Recognition of a Lactococcus bacteriocin immunity protein by a nanobody

An aspartate on one helix of the target, a bacteriocin immunity protein from Lactococcus, takes hydrogen bonds from three side chains of the starting nanobody. The site around it is mostly helical, with loops at its edges.

Target sequence: MEKFAISNDQEFLEILYNYALNPNIKDRERKIVQLGRKELENKVYSLSVVNRMVASFQREAISSRLSKDTSVLYNSLKDYITRIAS

Starting nanobody: QVQLVESGGGLVQTGDSLRLSCAASGRTSSVFAMGWFRQAPGKERELVAAIGEFGSLTYYADFAKGRFTISRDNAKNMLYLRMSSLKPEDTAVYYCAAARFWSNVDDPEYYDYWGQGTQVTVSS

Backbone model:
């Protein structure tokens, strides 16, 4: 599976809650997810949150491969940016 | 710790509709993703559709798009698959499955709980 469609911020928040508990992601990836979740809870603009998360995952991918599960999330967030920006 | 029981399979004709049901029981609060898989003789188990906890996050296999609809009733702990425009190639055992996480929902290895399956046979 390459990616999934995120339709709105409610789904985005749910996915982040779920990913934060996923044992198959790396600790550094979990911290990125946890921060994004907290920012959404504090009403930070979702486009800002998604852009920051994508940048953080890109930085991690330079130093080491993203976990399989995080790769799917990363691709889905890039797609979500396109939807929010249009 | 989650039990899944499918029902609604049977023998139908090409073009018919059929609704599969899956009753979930046990520690269902830990389940985020539910899905329908199918396996025809001599083939690998493949995803039909998956649905997230709130019912709006969905994923469909290409062959299911436009013909099949997954839905979920959390109050009753039920998962449904409405199949329409059935073809002989839809003949398979259909399995209900549940997972704690939404990630690679098309991969059977991501599902922790499985039903025993229900046979769907579509005659020409």
């Amino acid at each position: 599976m390459e990616k999934f469609a995120i339709s709105n911020d409610q789904e985005f928040l749910e996915i982040l809650y779920n990913y934060a508990l996923n044992p198959n992601i790396k600790d550094r990836e979990r911290k990125i997810v946890q921060l994004g979740r907290k920012e959404l809870e504090n009403k930070v603009y979702s486009l800002s949150v998604v852009n920051r998360m994508v940048a953080s995952f890109q930085r991690e991918a330079i130093s080491s491969r993203l976990s399989k599960d995080t790769s799917v999330l990363y691709n889905s967030l890039k797609d979500y940016i396109t939807r929010i920006a249009s | 710790q989650v039990q899944l029981v499918e029902s609604g399979g049977g023998l139908v004709q090409t073009g018919d509709s059929l609704r599969l049901s899956c009753a979930a029981s046990g520690r269902t609060s830990s389940v985020f993703a539910m899905g329908w898989f199918r396996q025809a003789p001599g083939k690998e188990r493949e995803l039909v559709a998956a649905i997230g906890e709130f019912g709006s996050l969905t994923y469909y296999a290409d062959f299911a798009k436009g013909r099949f609809t997954i839905s979920r009733d959390n109050a009753k702990n039920m998962l449904y698959l409405r199949m329409s425009s059935l073809k002989p190639e839809d003949t398979a055992v259909y399995y209900c499955a549940a997972a704690r996480f939404w990630s690679n929902v098309d991969d059977p290895e991501y599902y922790d709980y499985w039903g025993q399956g229900t046979q769907v046979t579509v005659s020409s």

Residues are numbered consecutively along each chain, not by an antibody scheme. The aspartate is target Asp69, and its partners are Ser103, Asn104 and Tyr110 of the binder's CDR3 loop. All structures and binding effects here come from calculation rather than experiment. Each mutant is built on and compared with the template, the best design so far, and substitutions are always in the binder.

1. Changing serine 103 to asparagine and tyrosine 110 to valine makes predicted affinity fall sharply. Both original CDR3 residues pack against and hydrogen-bond to target Asp69, and the serine also bonds to target Tyr19. The mutant has no reliable pose, perhaps because two hydroxyl donors go at once.

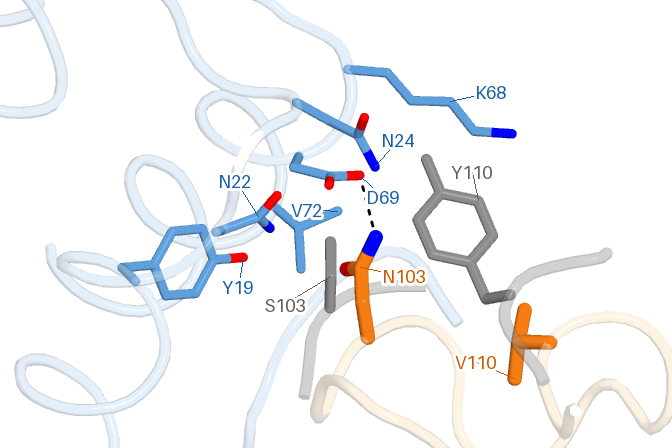
Serine 103 to asparagine and tyrosine 110 to valine near Tyr19 and Asp69, with old side chains gray, new ones orange and target residues blue. Each close-up shows one of several predicted models, with close polar atoms joined by dashes; some don't hold up in repeat predictions, and the text doesn't count them.

2. With serine 56 to threonine and phenylalanine 101 to leucine, the nanobody is predicted to bind worse. In CDR2, the serine's hydrogen bond to target Glu11 dwindles to a glancing contact. In CDR3, the phenylalanine ring covers target Leu21, Asn22 and Pro23, whereas leucine reaches only Asn22. Either loss could be responsible.

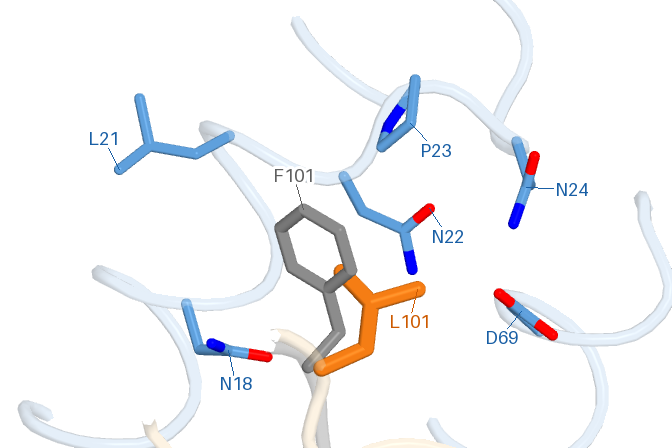
Phenylalanine 101 to leucine beside target Leu21, Asn22 and Pro23.

3. Aspartate 106 to arginine is strongly disfavored by the calculation. The CDR3 aspartate packs on target Met1 and hydrogen-bonds to its backbone. Arginine is long, positive and unable to accept such a bond, which may explain why the model finds no convincing complex.

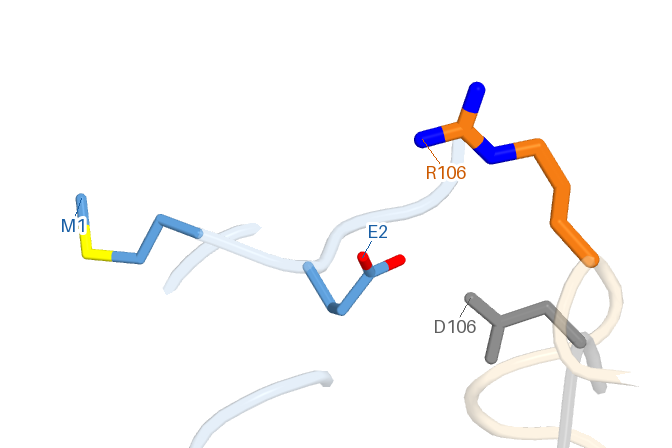
Aspartate 106 to arginine near target Met1 and Glu2.

4. Computed binding goes down with aspartate 106 to glutamate. The charge is kept, but the longer side chain only grazes target Met1. Binder Asn104 also loses its hydrogen bond to target Asp69, and binder Asp107 its salt bridge to target Lys68, suggesting that one extra methylene disturbs the neighboring loop.

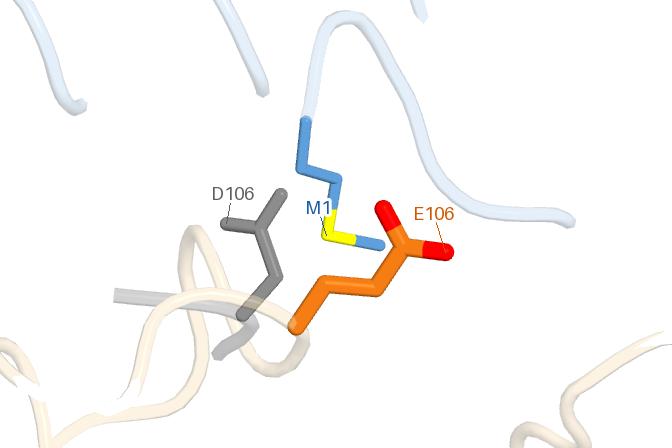
Aspartate 106 to glutamate beside target Met1.

5. Phenylalanine 54 to leucine is predicted to bind better, and becomes the template. Both versions of this CDR2 residue pack on target Glu14, so the contacts do not explain the gain. A smaller, flexible side chain may sit more easily against the glutamate.

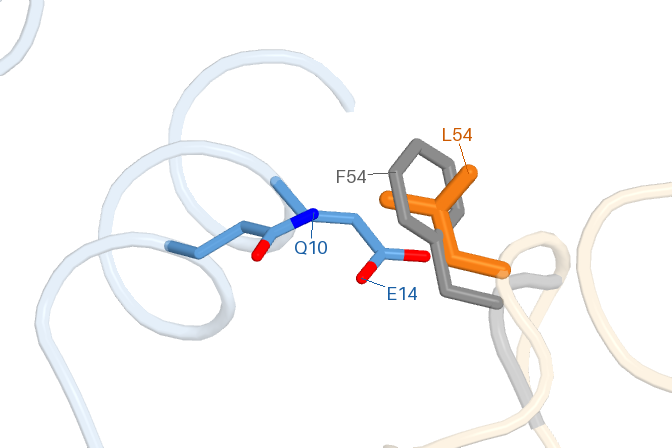
Phenylalanine 54 to leucine near target Gln10 and Glu14.

6. Predicted affinity rises with glutamate 53 to arginine and alanine 99 to glycine. In CDR2, Glu53 places a negative charge close to target Glu14, while arginine just brushes that residue. Position 99, in CDR3, has no steady target contact in either form. Relief of repulsion is plausible, though this mutant cannot apportion the credit. Both substitutions join Leu54 in the template.

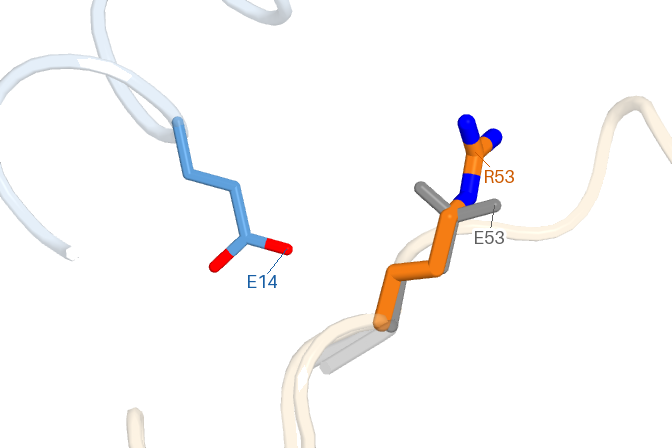
Glutamate 53 to arginine beside target Glu14.

7. Leucine 57 to isoleucine with phenylalanine 101 to threonine is less likely to bind, by the model. In CDR2, isoleucine keeps the packing on target Ile15 and adds Phe4 and Glu11, but threonine retains only Asn22 of the ring's three partners. Binder Trp102 and Ser103 gain packing on target Ile15 and Tyr19, respectively, while Ser103 loses its bond to Asp69 and binder Leu54 loses contact with Gln10. The added packing apparently does not repay the losses.

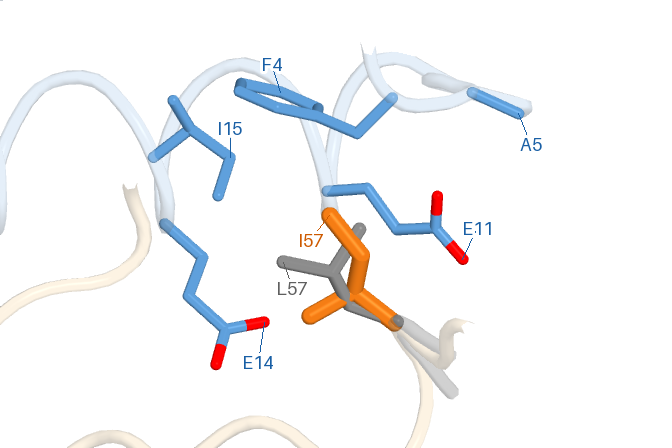
Leucine 57 to isoleucine among target Phe4, Glu11 and Ile15.

8. Valine 31 to isoleucine leaves computed binding essentially unchanged. Neither side chain at this CDR1 position touches the target steadily, so the extra carbon presumably has little to act on. The template keeps valine.

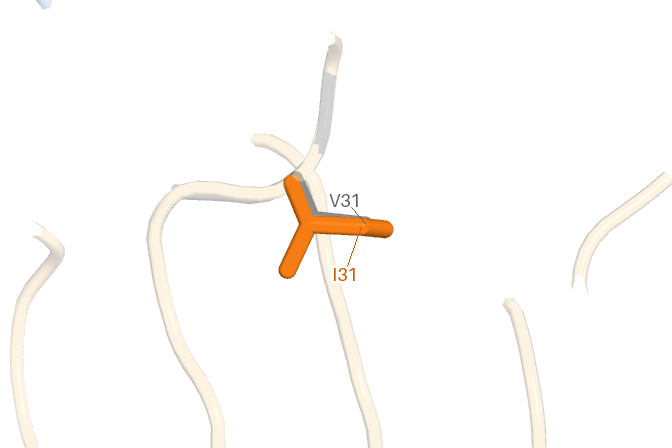
Valine 31 to isoleucine, with no target residue near enough to draw.

9. The mutant carrying leucine 57 to tyrosine and serine 103 to arginine is predicted to bind far worse. Leucine packs on target Ile15, and serine bridges target Tyr19 and Asp69. No dependable pose emerges. Arginine could in principle pair with Asp69, but both replacements are bulkier and either may crowd the interface.

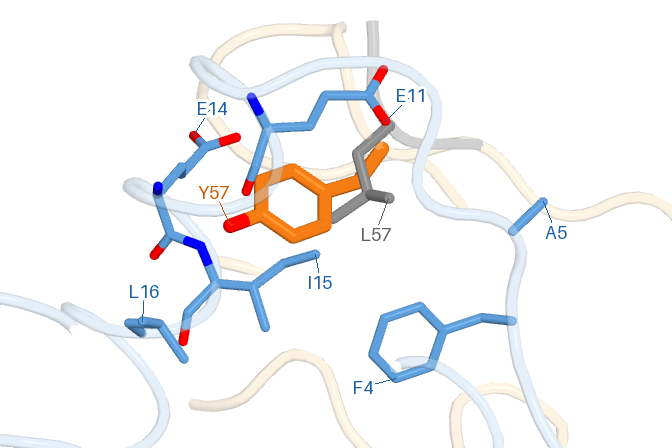
Leucine 57 to tyrosine near target Phe4 and Ile15, with the mutant laid onto the template's pose.

10. Tyrosine 110 to glutamine sends computed binding steeply down. Glutamine keeps neither the packing nor the hydrogen bond with target Asp69, and the nanobody shifts. Binder Phe32 now meets target Tyr17, and residues 53 and 55 form backbone hydrogen bonds with target Glu14, but binder Leu54, Ser56 and Arg100 lose their links to Gln10, Glu11 and Asn18, respectively. The tyrosine appears to help fix the whole orientation.

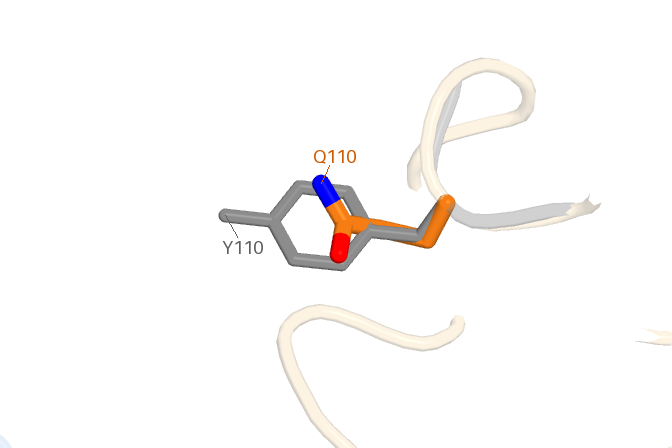
Tyrosine 110 to glutamine, with the template laid onto the new pose and no target residue near enough to draw.

11. The calculation heavily disfavors arginine 100 to serine with tryptophan 102 to leucine. Both original CDR3 residues make backbone hydrogen bonds to target Asn18, and the tryptophan packs on target Phe4. The mutant cannot be placed with confidence. Backbone bonds can survive substitution, so lost aromatic packing or an altered loop shape is a likelier cause.

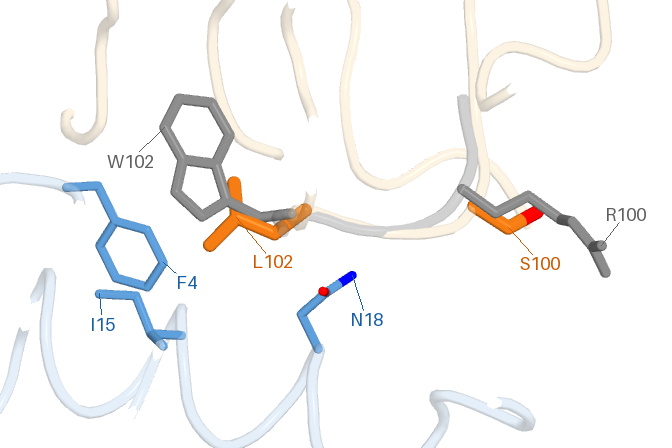
Arginine 100 to serine and tryptophan 102 to leucine near target Phe4, Ile15 and Asn18.

12. Predicted affinity drops greatly with valine 105 to asparagine. This CDR3 valine packs on target Met1, and without it the pose is uncertain. An amide of similar size is probably a poor partner for the nonpolar methionine.

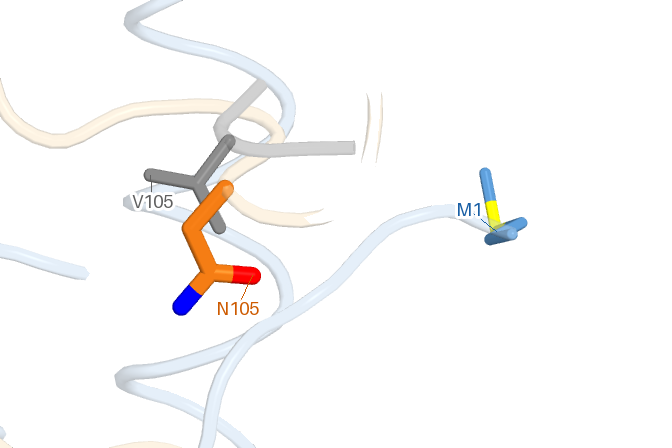
Valine 105 to asparagine beside target Met1.

13. Phenylalanine 101 to aspartate with aspartate 106 to asparagine is much less likely to bind, by the model. A small charged group replaces the ring on target Leu21, Asn22 and Pro23, and the partner of target Met1 becomes neutral. No trustworthy pose results, and either change could be the cause.

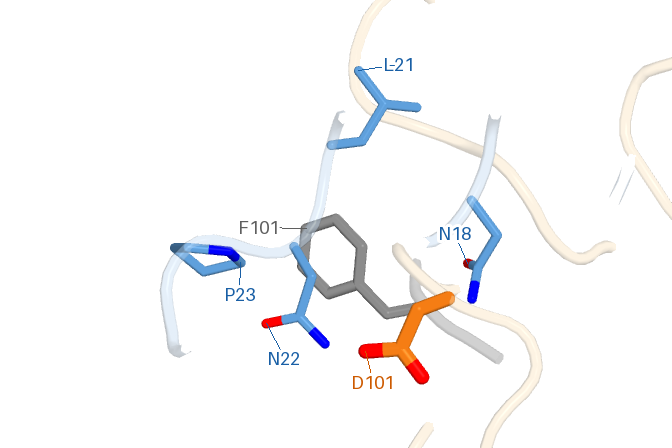
Phenylalanine 101 to aspartate near target Leu21, Asn22 and Pro23.

14. Serine 56 to isoleucine with serine 103 to proline is predicted to bind much worse. The hydroxyls that bond to target Glu11, Tyr19 and Asp69 disappear, and the model settles on no clear arrangement. Proline may also constrain the CDR3 backbone.

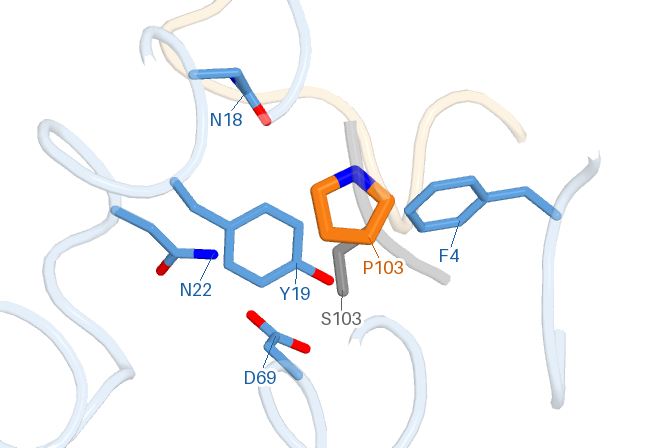
Serine 103 to proline near target Tyr19 and Asp69.

15. Aspartate 106 to glutamine is disfavored by the calculation. Glutamine preserves both the packing on target Met1 and the bond to its backbone, so the contacts leave the decline unexplained. Taken with glutamate and arginine, it suggests a preference for a side chain both short and acidic.

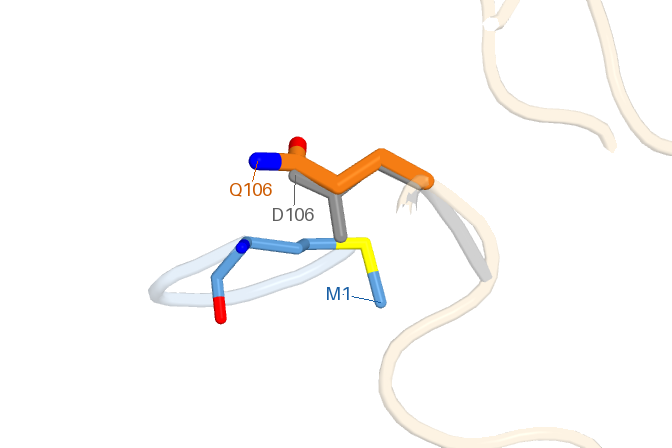
Aspartate 106 to glutamine beside target Met1.

16. Computed binding goes far down with phenylalanine 32 to leucine and aspartate 107 to asparagine. The CDR1 ring packs on target Glu14 and Asn18, and the CDR3 aspartate forms the salt bridge with target Lys68. The mutant lacks a credible pose, whether from reduced packing, lost charge or both.

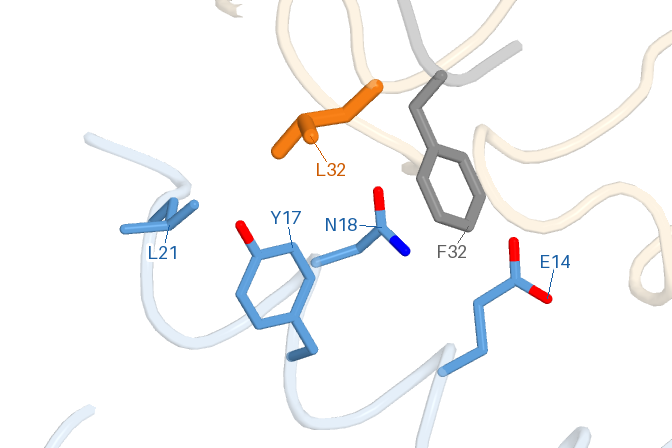
Phenylalanine 32 to leucine near target Glu14 and Asn18.

17. Predicted affinity falls with arginine 53 to aspartate. A negative charge returns to the vicinity of target Glu14, and new packing of binder Ser103 on target Tyr19 does not compensate. This single substitution supports the inference that removing repulsion helps mutant 6.

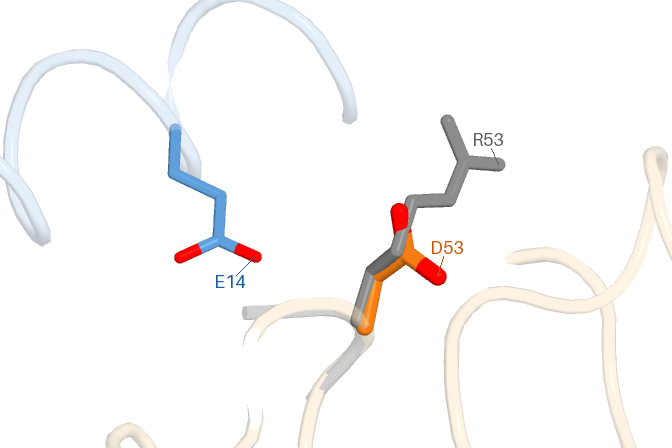
Arginine 53 to aspartate beside target Glu14.

18. Leucine 57 to methionine with serine 103 to leucine is strongly disfavored by the calculation. Methionine could plausibly still pack on target Ile15, but leucine cannot supply the serine's bonds to target Tyr19 and Asp69. No reliable pose is found. Every mutant altering Ser103 fares very poorly, although each carries a second substitution.

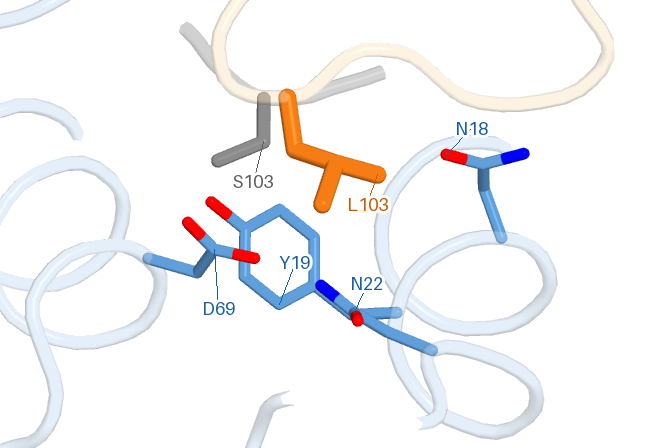
Serine 103 to leucine near target Tyr19 and Asp69.

The best design is mutant 6, which carries Arg53, Leu54 and Gly99. It is predicted to bind far better than the starting nanobody, and its modelled interface is moderately confident.

Final nanobody: QVQLVESGGGLVQTGDSLRLSCAASGRTSSVFAMGWFRQAPGKERELVAAIGRLGSLTYYADFAKGRFTISRDNAKNMLYLRMSSLKPEDTAVYYCAAGRFWSNVDDPEYYDYWGQGTQVTVSS

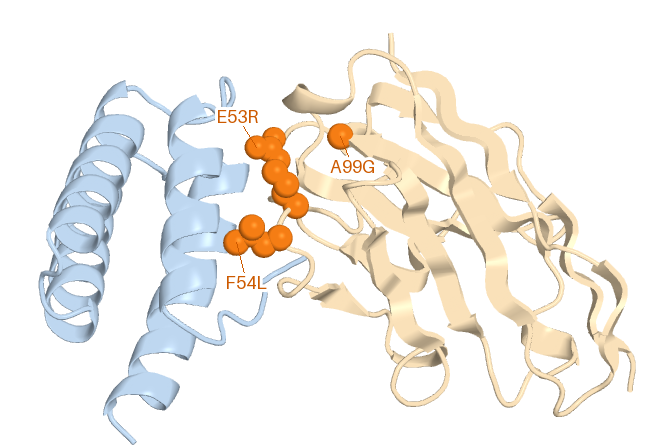
The final complex, with the target pale blue, the binder pale orange and side chains that differ from the start as orange spheres.

The predictions favor a CDR3 that surrounds target Asp69 with hydrogen-bond donors: tyrosine at binder position 110, asparagine at 104 and, on less direct evidence, serine at 103. At target Met1 they favor nonpolar valine at 105 and short, acidic aspartate at 106. The preferred design also keeps an acid at 107 for target Lys68 and aromatic rings at 32, 101 and 102, though these are tested only in paired substitutions.

In CDR2, the calculation prefers leucine to phenylalanine at 54 and arginine to an acid at 53, both near target Glu14, while Ser56 and Leu57 remain as partners for target Glu11 and Ile15. The changes it argues against are negative charge beside Glu14, longer side chains at 106, a polar group at 105 and loss of the hydroxyls that hold Asp69.